# Designing an antibody Fv against TusB

The binder covers a surface of helix, strand and loop residues, mostly near the C-terminus of TusB, a sulfurtransferase complex subunit from Bowmanella denitrificans. All structures and changes in binding described here are computed, not measured.

Target: MILHLLRSSPFTTLDIGQSLALMDQDDGLLLMQDAVYAIQGQGQSWFEQLQQRQGIYILKEDMQARGLSHCPGFIEQVDYSKFVTLTLTFDQVVTW

Starting design: VH: EVQLVESGGGLVQPGGSLRLSCAASGFTLSDYYIHWVRQAPGKGLEWVAYIFPLFGLTSYADSVKGRFTISADTSKNTAYLQMNSLRAEDTAVYYCARGGHIVPPGEPPDNGYWGQGTLVTVSS VL: DIQMTQSPSSLSASVGDRVTITCRASQSIRNYLAWYQQKPGKAPKLLIYSATTLQSGVPSRFSGSRSGTDFTLTISSLQPEDFATYYCQQLYDLSGVTFGQGTKVEIK

Folding the sequences together gives this model.
């Protein structure tokens, strides 16, 4: 089980598509920094792929810092404390 | 190539202070756990602290908590260990090391990169 | 903190011997365990990471295994350069990383 950490906006980089292509069914994905803008991706092919998965997370502090208040229900919000615990539930964590 | 170079060790009196530096090259320090590990003469390895600058995470061994502060300057690609209220039992070679379970894509989750160490002696 | 109980504390062996060193974690650490070799006056050298994965450039006579919370470093045929002190390290508990107390491997 691998947790993929995305840091860059899916509107300016290909990291989200590349990470999704490498993910096994029990892998997780965490949106942080500018990657939190992924919640505005309705209509994008990668957004539809995210909707089909379990284990999609978003860092609450990074949403708040960017004034984002709406989080799709399929995405679990985590704070920094839960983030630390979450990383230990995976065999490996990869930062994009 | 990945390198870590410690500096700032020396002789200091009990109750004194010292700042160690860990200069990193060949990688972006803020993307990794950076650890300080010490070894007293003739003794085993003892973890001291880590920092993960990207997430602002720090942790300290109980033996140093409240006395030591780990920090990083990302513009200089350097980690620091500020050691205050030093005691004789803090006498050791101090190593910095890179690695942990959070790594960039294609990199192993290992602690395979260590500096050569810097000696700290706390004595009257 | 997670306790790492390493055994034996020392051993004597001859070139060609099979050597086994164990670490037991006080609770589950998944595969977050590393093995190091250290020679006097040198920094530790990583041998094994993720419990079983051999670090690049490390001879294949070294291997790591896991059974639950029990971890084993094996040297299949001891060489003269393998006389050193060996440490395990857990990298799971982010509130306190811990090492085993070490195993000194000495020439018989």
């Amino acid at each position: 089980m691998i947790l993929h950490l995305l840091r860059s906006s899916p509107f300016t980089t290909l990291d989200i598509g590349q990470s999704l292509a490498l993910m096994d069914q029990d892998d997780g994905l965490l949106l942080m920094q500018d990657a939190v803008y992924a919640i505005q991706g309705q209509g994008q092919s990668w957004f539809e792929q995210l909707q089909q998965r379990q284990g999609i997370y978003i860092l609450k502090e990074d949403m708040q810092a960017r004034g984002l208040s709406h989080c799709p229900g399929f995405i679990e919000q985590v704070d920094y404390s839960k983030f630390v615990t979450l990383t230990l539930t995976f065999d490996q964590v990869v930062t994009w | 190539e990945v390198q870590l170079v410690e500096s700032g060790g020396g002789l200091v009196q009990p109750g004194g202070s010292l700042r160690l530096s860990c200069a990193a090259s060949g990688f972006t320090l803020s993307d990794y756990y950076i650890h300080w590990v010490r070894q007293a003469p003739g003794k085993g390895l003892e973890w001291v602290a880590y920092i993960f600058p990207l997430f602002g995470l720090t942790s300290y061994a109980d033996s140093v908590k409240g006395r030591f502060t780990i920090s990083a300057d990302t513009s200089k690609n350097t980690a620091y260990l500020q050691m205050n209220s030093l005691r004789a039992e803090d006498t050791a070679v101090y190593y910095c090391a890179r690695g942990g379970h959070i790594v960039p894509p294609g990199e192993p989750p290992d602690n395979g990169y260590w500096g050569q160490g810097t000696l700290v002696t706390v004595s009257s | 903190d997670i306790q790492m109980t390493q055994s034996p504390s020392s051993l004597s062996a001859s070139v060609g011997d099979r050597v086994t060193i164990t670490c037991r974690a006080s609770q589950s650490i998944r595969n977050y365990l590393a093995w190091y070799q250290q020679k006097p006056g040198k920094a530790p050298k990583l041998l094994i990471y993720s419990a079983t994965t051999l670090q690049s450039g490390v001879p294949s006579r070294f291997s790591g295994s896991r059974s639950g919370t029990d971890f084993t470093l094996t040297i299949s045929s001891l060489q003269p350069e393998d006389f050193a002190t060996y440490y395990c390290q857990q990298l799971y508990d982010l509130s306190g990383v811990t090492f085993g107390q070490g195993t000194k491997v000495e020439i018989k």

Numbering runs sequentially along each chain, and binder residues are marked VH or VL. Each trial mutates the current lead, initially the starting design.

## Trial 1: VH L54F

Q: VH L54, in CDR-H2, rests against TusB R7. How would L54F change engagement with the target?

A: It weakens predicted engagement. No reliable pose emerges, but a rigid ring may fit poorly beside the charged arginine.

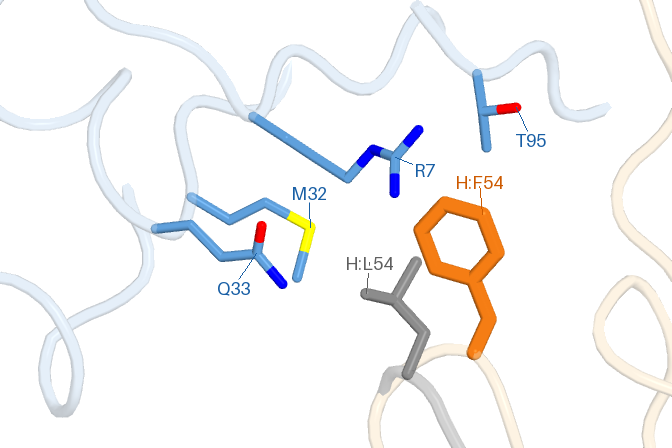
VH L54F near TusB R7, M32, Q33 and T95, with the old side chain gray, the new orange and target residues blue. Only one of the repeated predictions is pictured each time, with dashes for its possible hydrogen bonds; the description keeps to bonds found in a majority of the models.

## Trial 2: VH P109A and VL Y32I

Q: VH P109 (CDR-H3) contacts TusB Q92. VL Y32 (CDR-L1) touches TusB L88 and hydrogen-bonds to the T87 and F90 backbone. True or false: P109A with Y32I weakens binding.

A: True, predicted binding weakens. The pose is uncertain, though isoleucine lacks tyrosine's hydrogen-bonding hydroxyl, which may contribute.

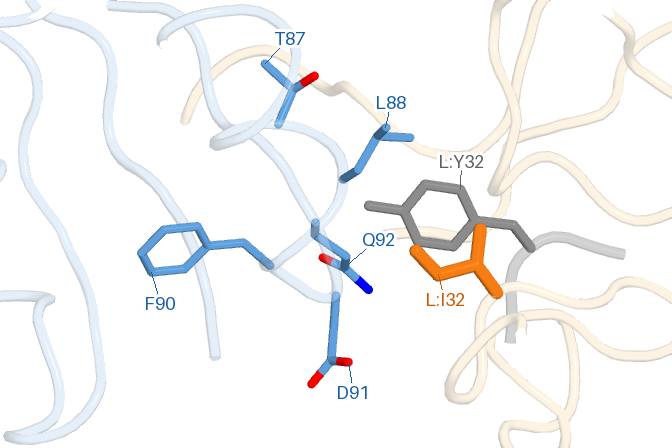
VL Y32I beside TusB T87, L88, F90, D91 and Q92.

## Trial 3: VH V103S and VL Y92E

Q: VH V103 (CDR-H3) pairs backbones with TusB V93 and T95, while VL Y92 (CDR-L3) meets TusB L88. True or false: V103S with Y92E would outperform the current lead.

A: False, it is expected to underperform. Its contacts are unresolved, but serine may favor strand pairing less, and glutamate may suit a leucine neighbor poorly.

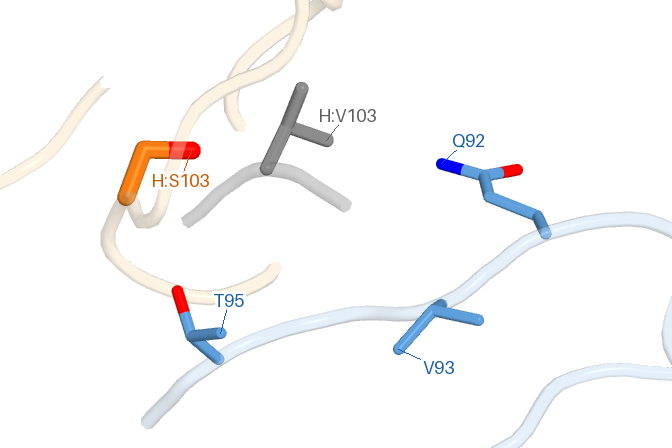
VH V103S overlaid on the earlier pose, with TusB Q92, V93 and T95.

## Trial 4: VH I102L and VL Y92D

Q: VH I102 (CDR-H3) lies against TusB T87 and V93, and VL Y92 against TusB L88. Is I102L with Y92D better, worse or the same?

A: Worse in predicted binding, without a dependable pose. Either altered branching or a charge beside leucine could be responsible.

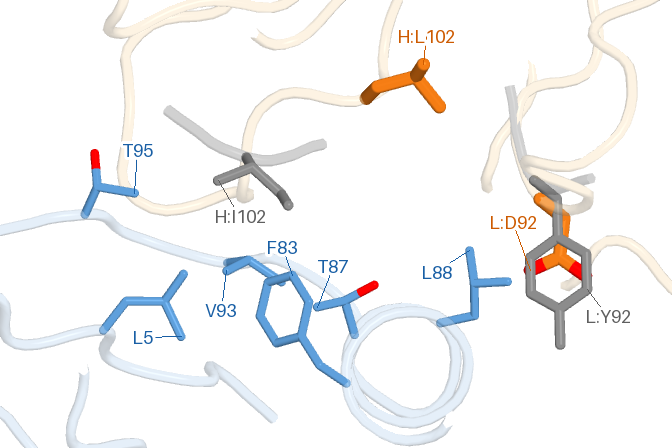
VH I102L and VL Y92D overlaid on the earlier pose, near TusB T87, L88 and V93.

## Trial 5: VH P104W and VL N31K

Q: VH P104 (CDR-H3) grazes TusB V94 and T95, and VL N31 (CDR-L1) grazes TusB D91. Is P104W with N31K likely to strengthen binding?

A: No, it is predicted to weaken it. Lysine could in principle pair with aspartate, but no trustworthy pose explains the result.

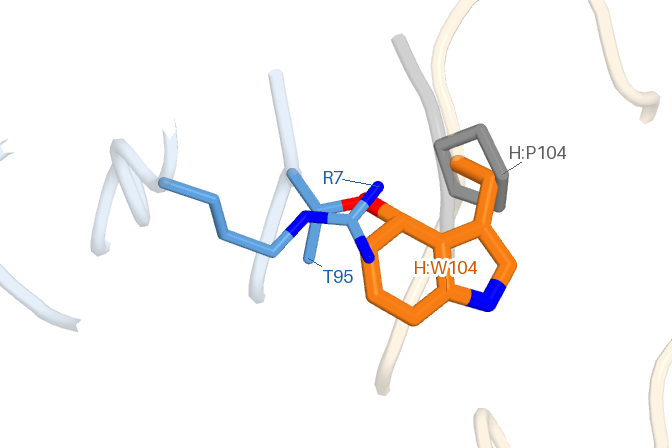
VH P104W beside TusB R7 and T95.

## Trial 6: VH L54F and VL Y92W

Q: VH L54 contacts TusB R7, and VL Y92 contacts TusB L88. How would L54F with Y92W change engagement?

A: Modelled engagement weakens, and the placement is uncertain. L54F also loses alone, and the larger VL ring does not rescue it.

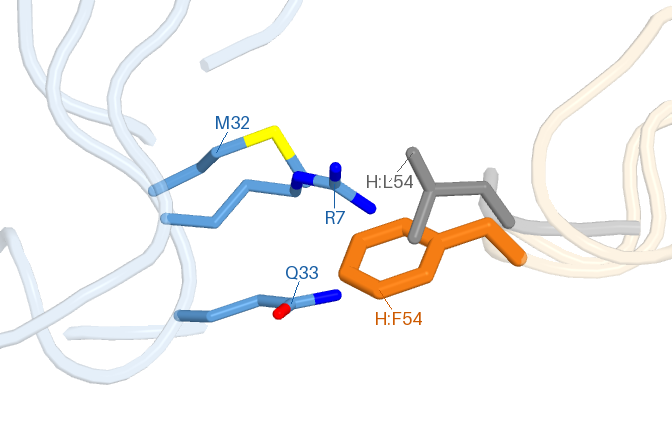
VH L54F overlaid on the earlier pose, with TusB R7, M32 and Q33.

## Trial 7: VH L57V and VH E107M

Q: VH L57 (CDR-H2) and E107 (CDR-H3) only brush TusB V84 and Q92, respectively. True or false: L57V with E107M makes a weaker binder.

A: True, computed binding is weaker. No clear pose results, and such marginal contacts do not explain the loss.

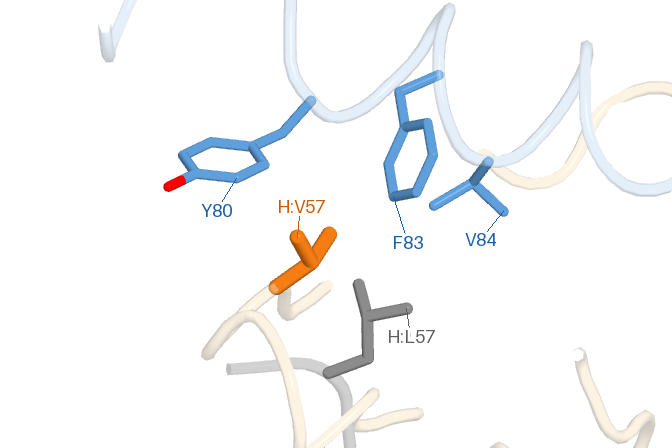
VH L57V near TusB Y80, F83 and V84.

## Trial 8: VH H101Y

Q: VH H101 (CDR-H3) nestles against TusB T87 and V93, hydrogen-bonding to the first and pairing backbones with the second. True or false: H101Y would outperform the current lead.

A: False, it is predicted to underperform. The geometry is unsettled, but tyrosine may be too long to keep histidine's bond to threonine.

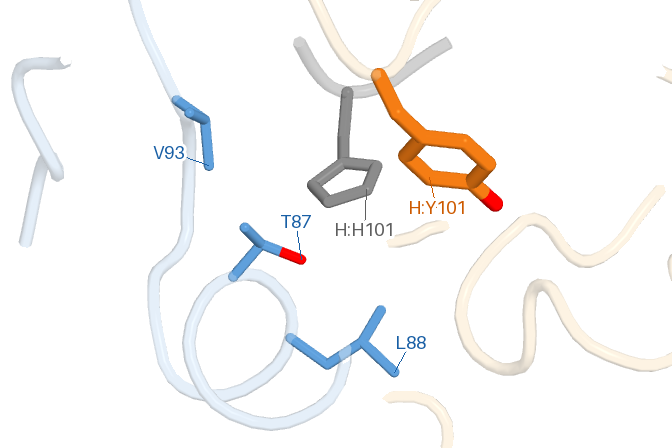
VH H101Y overlaid on the earlier pose, with TusB T87, L88 and V93.

## Trial 9: VH P105V and VL V97I

Q: VH P105 (CDR-H3) sits against TusB V94, T95 and W96, while VL V97 (CDR-L3) has no lasting target contact. Is P105V with V97I better, worse or the same?

A: Far better in predicted binding, and both mutations join the current lead. VH V105 touches TusB V94 and W96 and adds a backbone hydrogen bond with T95. VH H101 shifts its packing from TusB V93 to L88, and VL I97 still makes no steady contact. Valine has the backbone NH that proline lacks, so it plausibly extends the strand pairing, although neither mutation is tested alone.

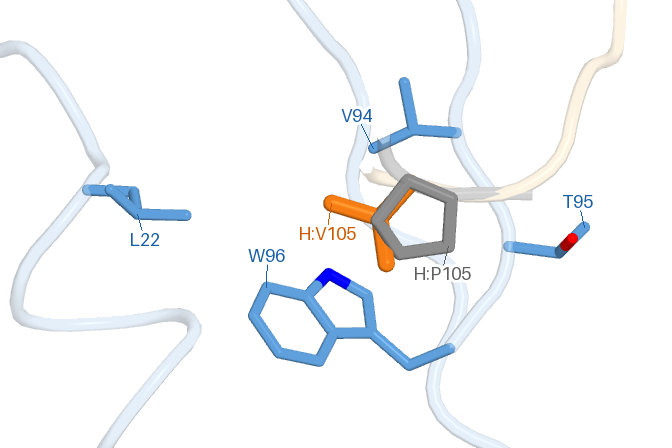
VH P105V with TusB L22, V94, T95 and W96.

## Trial 10: VL Y32K

Q: VL Y32 leans on TusB L88 and bonds to the T87 and F90 backbone. Is Y32K likely to strengthen binding?

A: No, predicted binding falls sharply. Lysine keeps only the bond to TusB F90, and VH H101 loses its hydrogen bonds to TusB T87 and V93 and its L88 contact. The ring may therefore also help position CDR-H3.

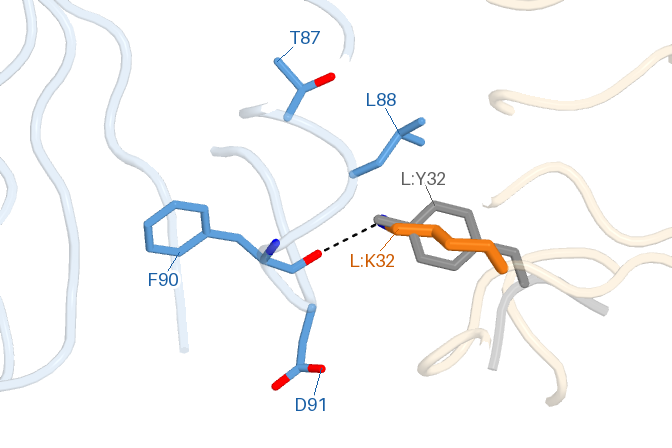
VL Y32K beside TusB T87, L88, F90 and D91.

## Trial 11: VH L54E

Q: VH L54 lies alongside TusB R7. How would L54E change engagement?

A: It strengthens predicted engagement and is carried forward. Glutamate forms a salt bridge with TusB R7 and a hydrogen bond to Q33. This polar patch seems to prefer a complementary charge to hydrophobic leucine or phenylalanine.

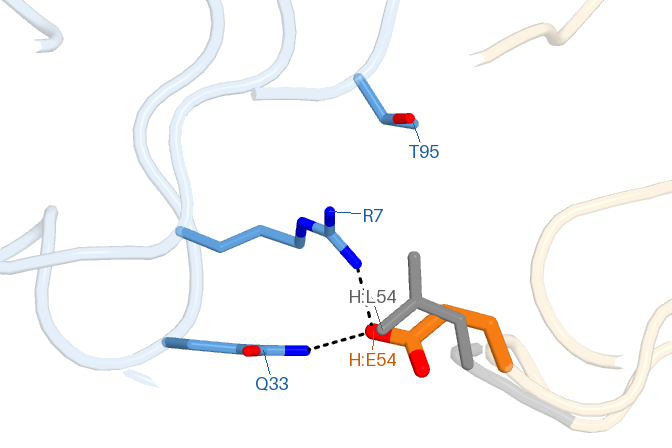
VH L54E with TusB R7, Q33 and T95.

## Trial 12: VH I102L

Q: VH I102 now rests on TusB V93. True or false: I102L alone weakens binding.

A: True, predicted binding is far weaker, with no reliable pose. The two residues are isomers, so side-chain shape probably matters here.

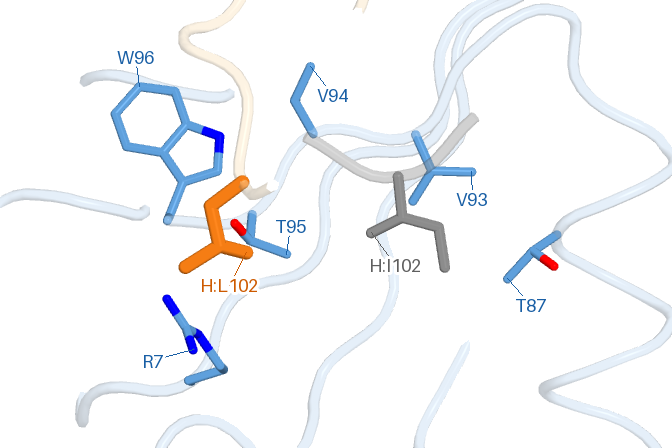
VH I102L overlaid on the earlier pose, near TusB T87, V93 and T95.

## Trial 13: VH H101Q and VH P109T

Q: VH H101 bonds to TusB T87 and V93 and touches L88, while VH P109 contacts TusB Q92. True or false: H101Q with P109T would outperform the current lead.

A: False, it is expected to fall far short. VH Q101 and T109 merely skim TusB V93 and Q92, and VH F55 loses a backbone hydrogen bond to TusB Y80. Either mutation could loosen the fit.

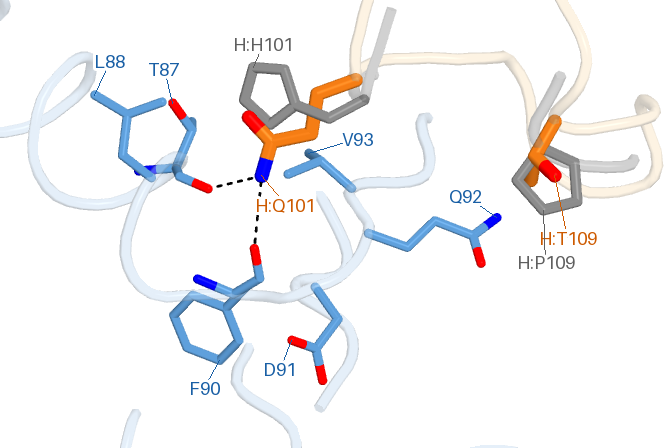
VH H101Q and P109T near TusB T87, L88, Q92 and V93.

## Trial 14: VH V105P and VH P109N

Q: VH V105 covers TusB V94 to W96 and pairs backbones with T95, while VH P109 meets TusB Q92. Is V105P with P109N better, worse or the same?

A: Far worse in computed binding, with the contacts unresolved. Proline cannot donate the backbone hydrogen bond, though P109N may also contribute.

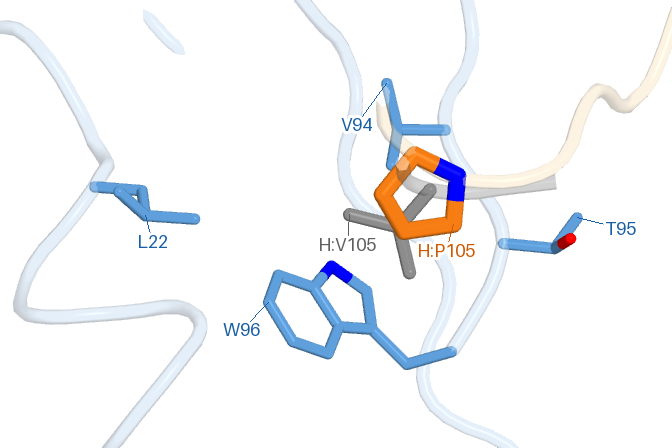
VH V105P with TusB L22, V94, T95 and W96.

## Trial 15: VH V105P and VL Y32R

Q: VH V105 pairs with TusB T95. VL Y32 touches TusB L88 and bonds to the T87, L88 and F90 backbone. Is V105P with Y32R likely to strengthen binding?

A: No, predicted binding drops greatly. Proline still touches TusB V94 and W96 but loses the T95 bond, and arginine only grazes TusB D91. VH H101 trades its TusB T87 and L88 contacts for bonds to the T87 and D91 backbone, and VH L57 settles against TusB V84. These gains apparently cannot offset the losses.

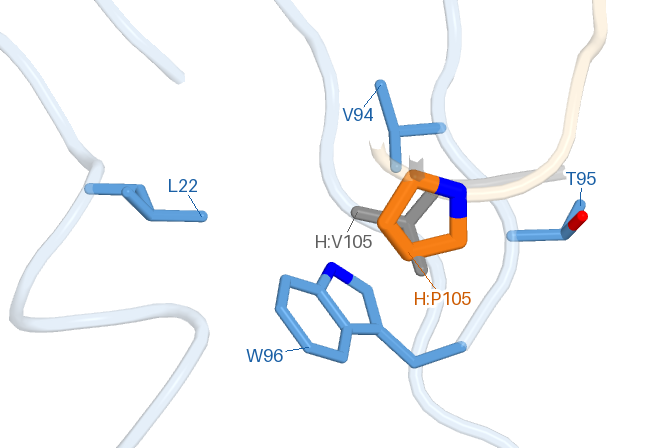
VH V105P beside TusB L22, V94, T95 and W96.

## Trial 16: VH I102R

Q: VH I102 contacts TusB V93. How would I102R change engagement?

A: It greatly weakens modelled engagement. No convincing pose emerges, but a long, charged side chain probably suits this hydrophobic contact poorly.

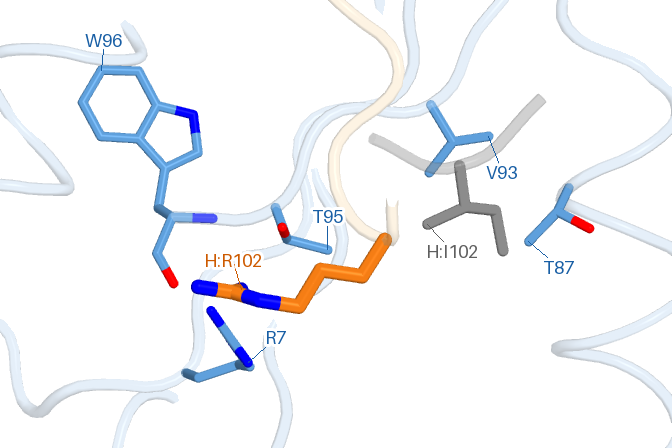
VH I102R overlaid on the earlier pose, near TusB R7, T87 and V93.

## Trial 17: VH V103Y and VL Y92I

Q: VH V103 pairs backbones with TusB V93 and T95, while VL Y92 now just brushes TusB L88. True or false: V103Y with Y92I weakens binding.

A: True, predicted binding is much weaker. A bulky ring might disturb the pairing, but two mutations and an uncertain pose leave the cause open.

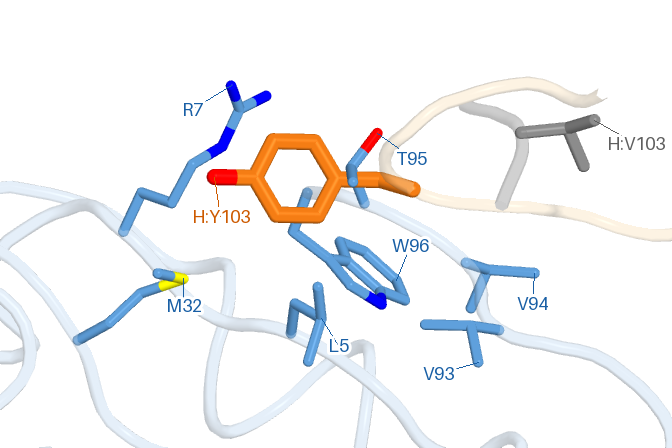
VH V103Y overlaid on the earlier pose, near TusB V93, V94 and T95.

## The final design

The best design carries VH L54E, VH P105V and VL V97I, and is predicted to bind far better than the start, with a confidently modelled interface.

Final sequence: VH: EVQLVESGGGLVQPGGSLRLSCAASGFTLSDYYIHWVRQAPGKGLEWVAYIFPEFGLTSYADSVKGRFTISADTSKNTAYLQMNSLRAEDTAVYYCARGGHIVPVGEPPDNGYWGQGTLVTVSS VL: DIQMTQSPSSLSASVGDRVTITCRASQSIRNYLAWYQQKPGKAPKLLIYSATTLQSGVPSRFSGSRSGTDFTLTISSLQPEDFATYYCQQLYDLSGITFGQGTKVEIK

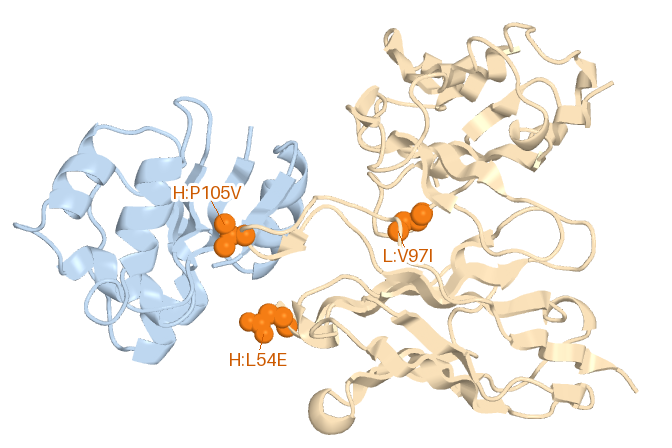
The final complex, with TusB pale blue, the binder pale orange and the mutated side chains as orange spheres.

## What TusB wants from a binder

The predictions favor a CDR-H3 that pairs its backbone with TusB V93 and T95. That means histidine at VH 101, which also bonds to TusB T87, and β-branched hydrophobic residues after it: isoleucine at VH 102 and valine at VH 103 and 105.

Around this core, they favor an acid at VH 54 facing TusB R7, and tyrosine at VL 32 to cover TusB L88 and bond to the nearby backbone. The model also places VH F55 on TusB L5, M32 and F83, VL L94 on TusB L88, and VL R30 in a salt bridge with TusB D91, though no trial varies these positions.

The predictions disfavor phenylalanine at VH 54, tyrosine at VH 101, leucine or arginine at VH 102, and lysine at VL 32. Restoring proline at VH 105 or replacing VH P109 or VL Y92 also looks risky, but that evidence comes only from paired mutations.